# Substitutions in a minibinder against the VELC Velvet domain

The surface this binder covers is a stretch of β-strands bearing hydrophobic side chains, bordered by loops with many polar and charged residues. It belongs to the Velvet domain of the sexual development regulator VELC from *Pyricularia oryzae*. All structures and binding effects here are computed, not measured.

Target sequence: FSTSEYHLHVRQQPVAARSCGFGERDRRVIDPPPIVQMTIDDPSATPDQMQQRLRHPFSVVHCSIYNETGEEDNSAMPEDYRQQRRLMGTLVASPFVGKDENGEDGCFFCFPDLSCRTPGSFRLKFSLVVINPADMRQGLRTPIAATAMSDVLVVYNAKDFPGMQASTPLTRKLKEQGCLISIK

Starting binder, 70 residues: MSEIEKILESLPNSDAQLLLGVAQKLKDGLKTISYIKMKKDGDKYSFELRDSKGKLKFTLSMEDGEIVID

Structure prediction before any mutation:
């Protein structure tokens, strides 16, 4: 790894979900919804300069689903279903800049509508891309700026699903600031 | 549901999903881009950013774990 100024941290781990199968409107979202935070290592930045960098909206985080060990991409369904993806929902998040549950500023990427078709144990991988439209030119090559891997997420069949949990303080704090995340 | 969200639901390939997300972000940030066109060559995907007259401005692809803009 080359040293990167960007880092991702999974601030709210996905824990459990009820499998959704192939139903079009069966929204059995991963609970709690994953929340990933980007930080920037810039020792020369003043607090005001850091705030300006965090509010610059030229980043996205993509979420993909991996096997339990985190070694194999499990995004494709088995060969009989190869035109279908295993992880459903909005897989690319835009940044939300706001205060966390401790009142500290942060840049967050929320995944409120993810669901998984099949039971099993998985991990979610988050990949950050930072690209400024003003820097666009022919021949530009942009690496993935940072990645993070979640803890194990267990997807249950309906019979074994332990139920949804109450929204966390972080979820409630971001929701009250206008973040598009559901409270149950 | 937007047309982009419908495309994402049918793409099992993680690189393609990431590229489309980046393409959409650039389209929203670049006022000269009007639409995105997906191209598939075998298992590899690329995304063309085109202006309102259909002129190709950029092509996004994935090479060796990097996003390449041509």

Each round makes its substitutions in the best design so far and is judged against that binder.

## Round 1: Leu8Phe

Problem: If we introduce Leu8Phe, does predicted binding go down?

Solution: Yes, it drops. In the binder's first helix, either residue makes a backbone hydrogen bond to target Arg85, and phenylalanine also reaches target Val92. These contacts do not explain the decline. Leu8 stays.

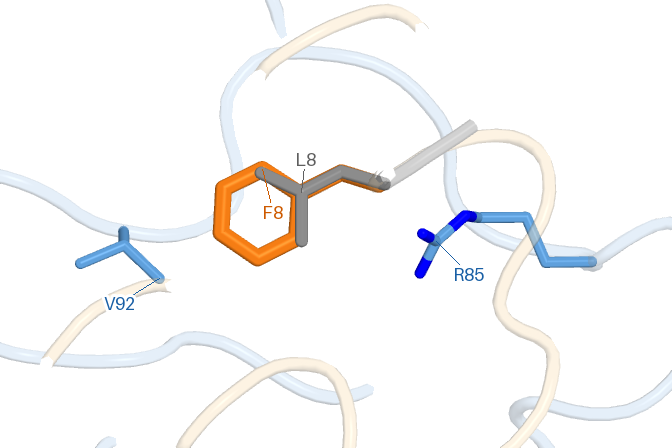
Leu8Phe beside target Arg85 and Val92, with the old side chain gray, the new one orange and target residues blue. Dashes in these pictures mark polar contacts in a single prediction; the discussion ignores those that don't recur across predictions.

## Round 2: Leu18Gln and Leu30Glu

Problem: Do Leu18Gln and Leu30Glu together improve or worsen modelled binding?

Solution: They worsen it greatly. Leu18, in the binder's second helix, rests against target His62 and Val129; glutamine keeps only His62. The binder's loop residue Leu30 meets target Pro133 and Met136, whereas glutamate finds no steady partner. Lost hydrophobic contact is a likely cause, though neither substitution is tested alone. Both leucines stay.

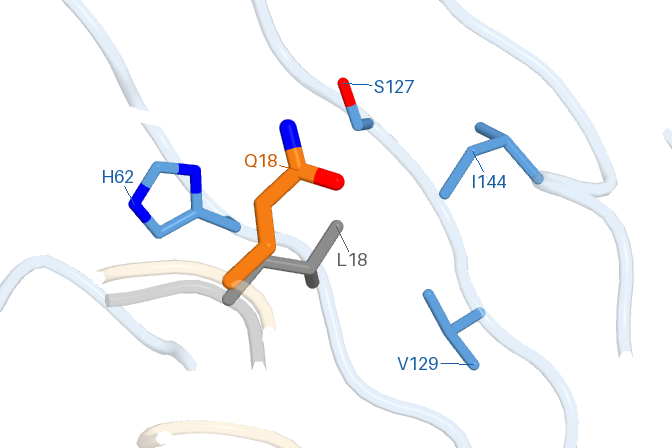
Leu18Gln with target His62, Ser127, Val129 and Ile144.

## Round 3: Ser10Thr

Problem: What happens to predicted binding when the binder carries Ser10Thr?

Solution: It probably deteriorates. Both serine and threonine at this first-helix position only graze target Gln83, so the local contacts offer no clear reason. Ser10 stays.

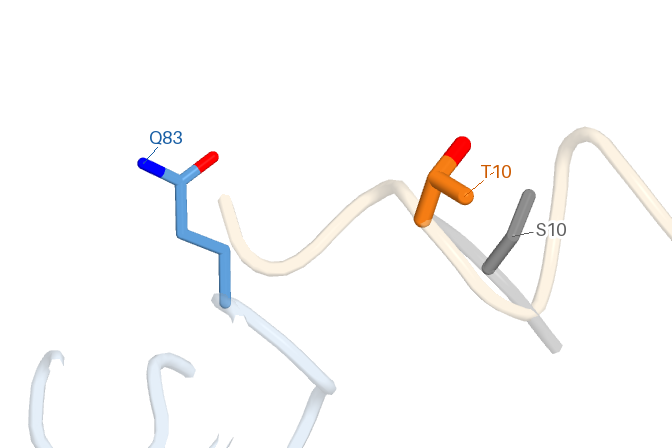
Ser10Thr near target Gln83.

## Round 4: Ile69Gln

Problem: What is the expected affinity change for the Ile69Gln variant?

Solution: A large decrease. Ile69, in the binder's fourth strand, nestles against target Met136 and Leu140 and forms backbone hydrogen bonds with target Gly139 and Leu140. Glutamine cannot be placed reliably, so its contacts are unknown. A polar amide plausibly suits this greasy site poorly. Ile69 stays.

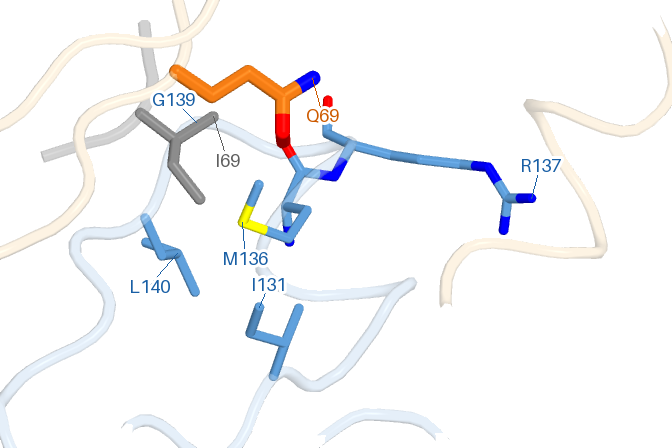
Ile69Gln with target Ile131, Met136, Gly139 and Leu140.

## Round 5: Gln17Glu

Problem: Imagine a binder that differs from the best design so far only by Gln17Glu. How would its computed affinity compare?

Solution: It is roughly unchanged. In the second helix, glutamate gives up glutamine's hydrogen bond and contact with target His62, keeps target Leu91, and forms a salt bridge with target Arg85. The gains and losses may cancel. Gln17 stays.

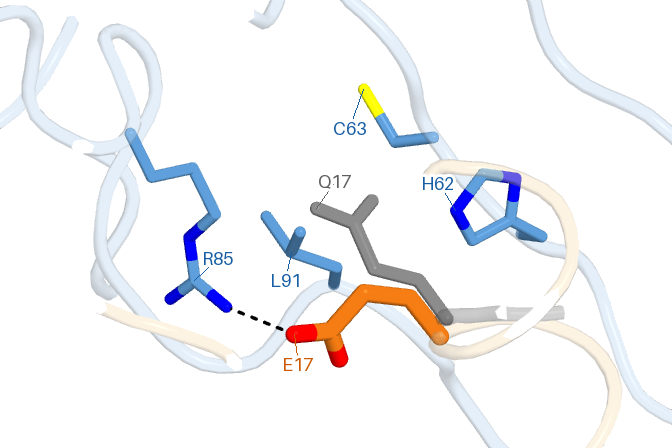
Gln17Glu with target His62, Arg85 and Leu91.

## Round 6: Glu66Met

Problem: Suppose Glu66Met is introduced. What happens to modelled binding?

Solution: Probably little changes. This fourth-strand position loses its salt bridge to target Arg141, but methionine lies along that arginine and target Thr142 while still touching target Pro143. The added packing may offset the lost charge pair. The substitution is not kept.

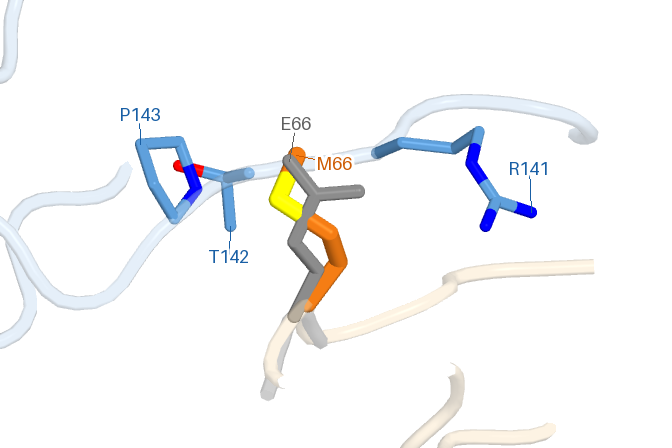
Glu66Met with target Arg141, Thr142 and Pro143.

## Round 7: Pro12Ile

Problem: If we introduce Pro12Ile, does predicted binding go down?

Solution: No, it goes up slightly. In the loop between the binder's first two helices, proline touches target Ala76. Isoleucine also reaches target Ser75, Gln83, Gln84 and Arg85, and this broader fit may account for the gain. Pro12Ile is carried forward.

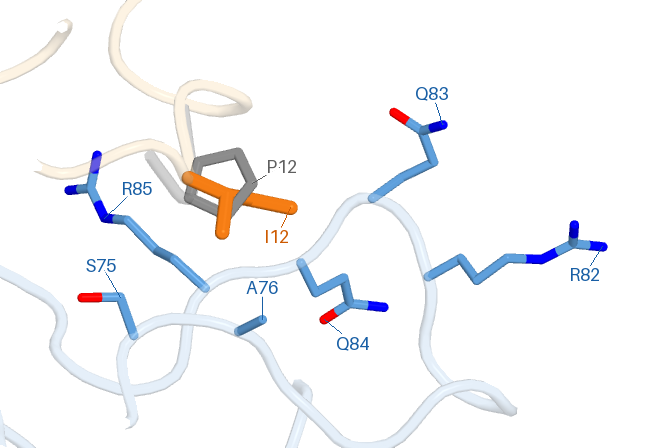
Pro12Ile with target Ser75, Ala76 and Arg82 through Arg85.

## Round 8: Ile12Val

Problem: Does Ile12Val improve or worsen computed binding?

Solution: Neither; it looks neutral. The shorter valine lets go of target Ser75 and Gln83 but retains Ala76, Gln84 and Arg85. Binder Glu9 gains salt bridges to target Arg25 and Arg27, which may compensate. Ile12 stays.

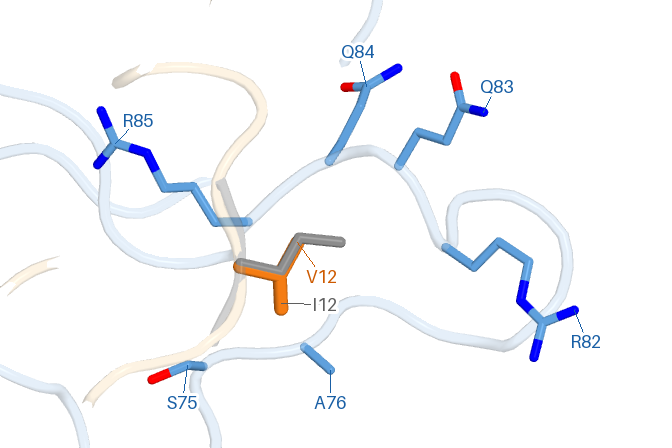
Ile12Val with target Ser75, Ala76 and Arg82 through Arg85.

## Round 9: Ile12Glu and Gly21Leu

Problem: What happens to predicted binding when the binder carries Ile12Glu and Gly21Leu?

Solution: It stays about level. Glutamate trades isoleucine's broad loop contact for a salt bridge with target Arg82. In the second helix, glycine hardly reaches the target, while leucine leans on target Leu91 and Val92. The two effects could be small or opposed. Neither substitution is kept.

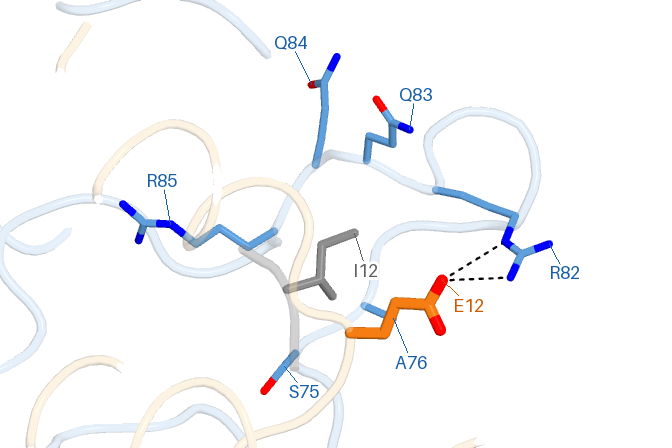
Ile12Glu with target Ser75, Ala76 and Arg82 through Arg85.

## Round 10: Lys25Tyr and Glu66Trp

Problem: What is the expected affinity change with Lys25Tyr and Glu66Trp?

Solution: An increase. In the second helix, tyrosine keeps lysine's contact with target Phe58 and Val60 and adds Pro133. Hydrogen bonds to target Ser94 and the Pro57 backbone give way to bonds with the backbone of target Phe58 and Ile131.

Tryptophan gives up glutamate's salt bridge and covers target Arg141, Thr142 and Pro143. Methionine makes the same contacts without benefit in round 6, which hints that tyrosine matters, but no variant separates the pair. Both are carried forward.

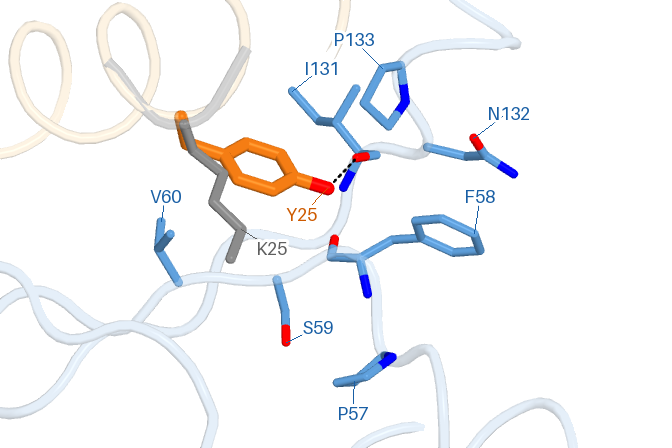
Lys25Tyr with target Pro57, Phe58, Val60, Ile131 and Pro133.

## Round 11: Gly21Met and Phe58Lys

Problem: Imagine the best design so far with only Gly21Met and Phe58Lys added. How would its modelled affinity compare?

Solution: It is much lower. Methionine settles against target Val92, which glycine only brushes. The binder's own Phe58, in its third strand, lies against target Met136, Arg137 and Gln138; lysine loses Gln138. Replacing a ring with a positive charge beside an arginine may be costly, though methionine could also contribute. Neither is kept.

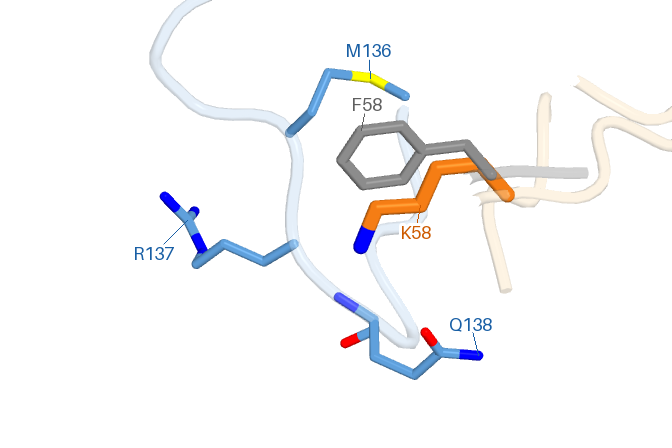
Binder Phe58Lys with target Met136, Arg137 and Gln138.

## Round 12: Leu26Ile

Problem: Suppose Leu26Ile is introduced. What happens to predicted binding?

Solution: Probably very little. In the second helix, leucine touches target Ile131, Pro133 and Met136, while isoleucine retains only Met136. The contacts do not explain why this loss is tolerated. Leu26 stays.

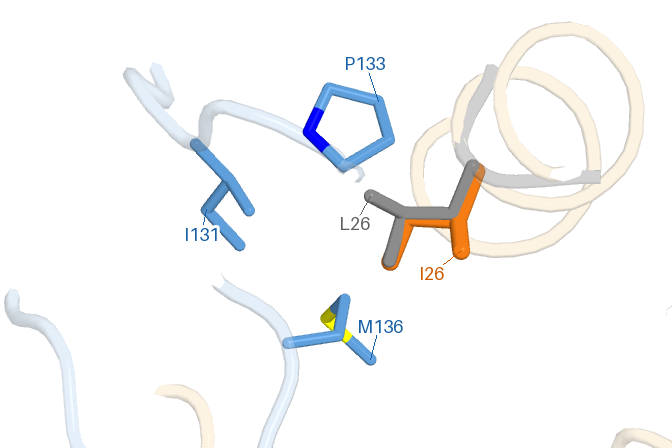
Leu26Ile with target Ile131, Pro133 and Met136.

## Round 13: Ile69Thr

Problem: If we introduce Ile69Thr, does computed binding go down?

Solution: Yes, it drops sharply. Threonine preserves the backbone hydrogen bonds to target Gly139 and Leu140 and still touches target Met136, but no longer nestles against Leu140. Together with round 4, this suggests that the position needs hydrophobic bulk as well as backbone pairing. Ile69 stays.

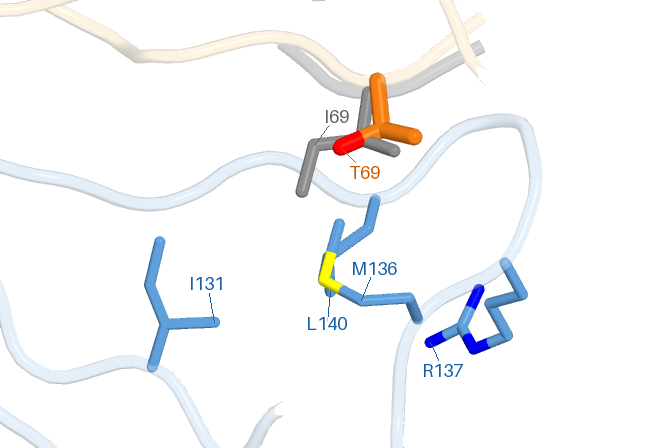
Ile69Thr with target Ile131, Met136, Arg137 and Leu140.

## Round 14: Ile12Asn

Problem: Does Ile12Asn improve or worsen predicted binding?

Solution: It improves it. Of isoleucine's partners in the target loop, asparagine keeps only Ala76. However, its backbone now hydrogen-bonds to that alanine's backbone, and it also bonds to the backbone of target Arg82. Nearby, binder Glu9 gains a salt bridge with target Arg85, though some other hydrogen bonds disappear. Well-placed polar bonds may suit this loop better than broad packing does. Ile12Asn is carried forward.

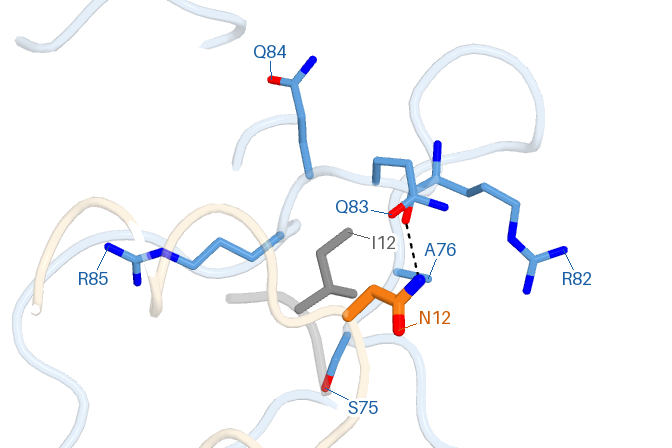
Ile12Asn with target Ser75, Ala76 and Arg82 through Arg85.

## Round 15: Asn13Tyr and Ile67Met

Problem: What happens to modelled binding when the binder carries Asn13Tyr and Ile67Met?

Solution: It deteriorates greatly. Binder loop position 13 only skims the target with either residue. In the fourth strand, methionine keeps isoleucine's backbone hydrogen bond with target Thr142 but loses contact with target Val129 and Ile144. That loss is a plausible cause, although tyrosine's share is unknown. Neither is kept.

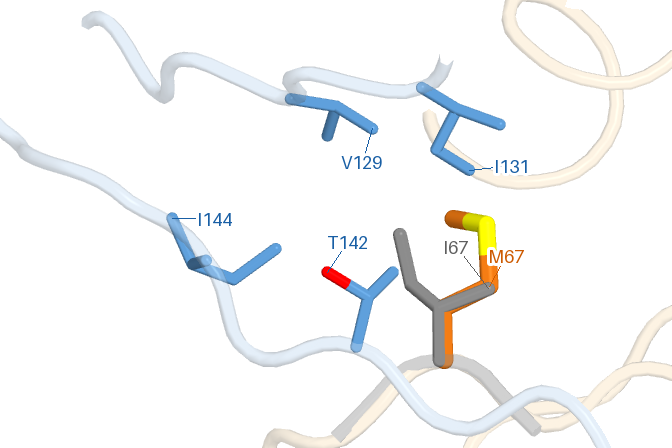
Ile67Met with target Val129, Ile131, Thr142 and Ile144.

## The resulting design

The best design overall comes from round 14 and differs from the start by Pro12Asn, Lys25Tyr and Glu66Trp. Its predicted binding is far better than the starting binder's, and its interface is modelled with confidence.

Final sequence: MSEIEKILESLNNSDAQLLLGVAQYLKDGLKTISYIKMKKDGDKYSFELRDSKGKLKFTLSMEDGWIVID

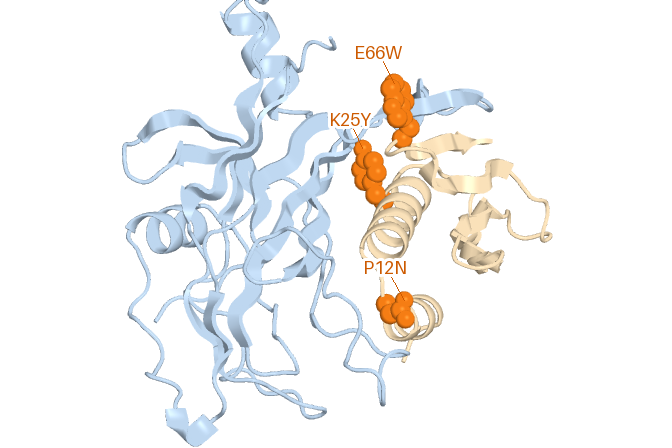
The final complex, with the target pale blue, the binder pale orange and the side chains from Pro12Asn, Lys25Tyr and Glu66Trp as orange spheres.

## What this target wants from a binder

The predictions favor a binder strand that pairs with the backbone of target Gly139, Leu140 and Thr142 and presents branched hydrophobic side chains. The evidence is clearest for binder Ile69, against target Met136 and Leu140. Paired substitutions also suggest keeping binder Ile67 and Leu18 near target Val129 and Ile144, and binder Leu30 and Phe58 around target Met136.

At binder position 12, the predictions favor asparagine, hydrogen-bonded to the target's loop backbone. They also favor the aromatic pair of binder Tyr25, by target Phe58 and Pro133, and binder Trp66, over target Arg141 through Pro143.

Above all, they argue against polar residues at binder position 69 and, less directly, at positions 18, 30 and 58. Phenylalanine at binder position 8 is also disfavored, as is probably threonine at 10. An extra contact or salt bridge does not by itself ensure better predicted binding.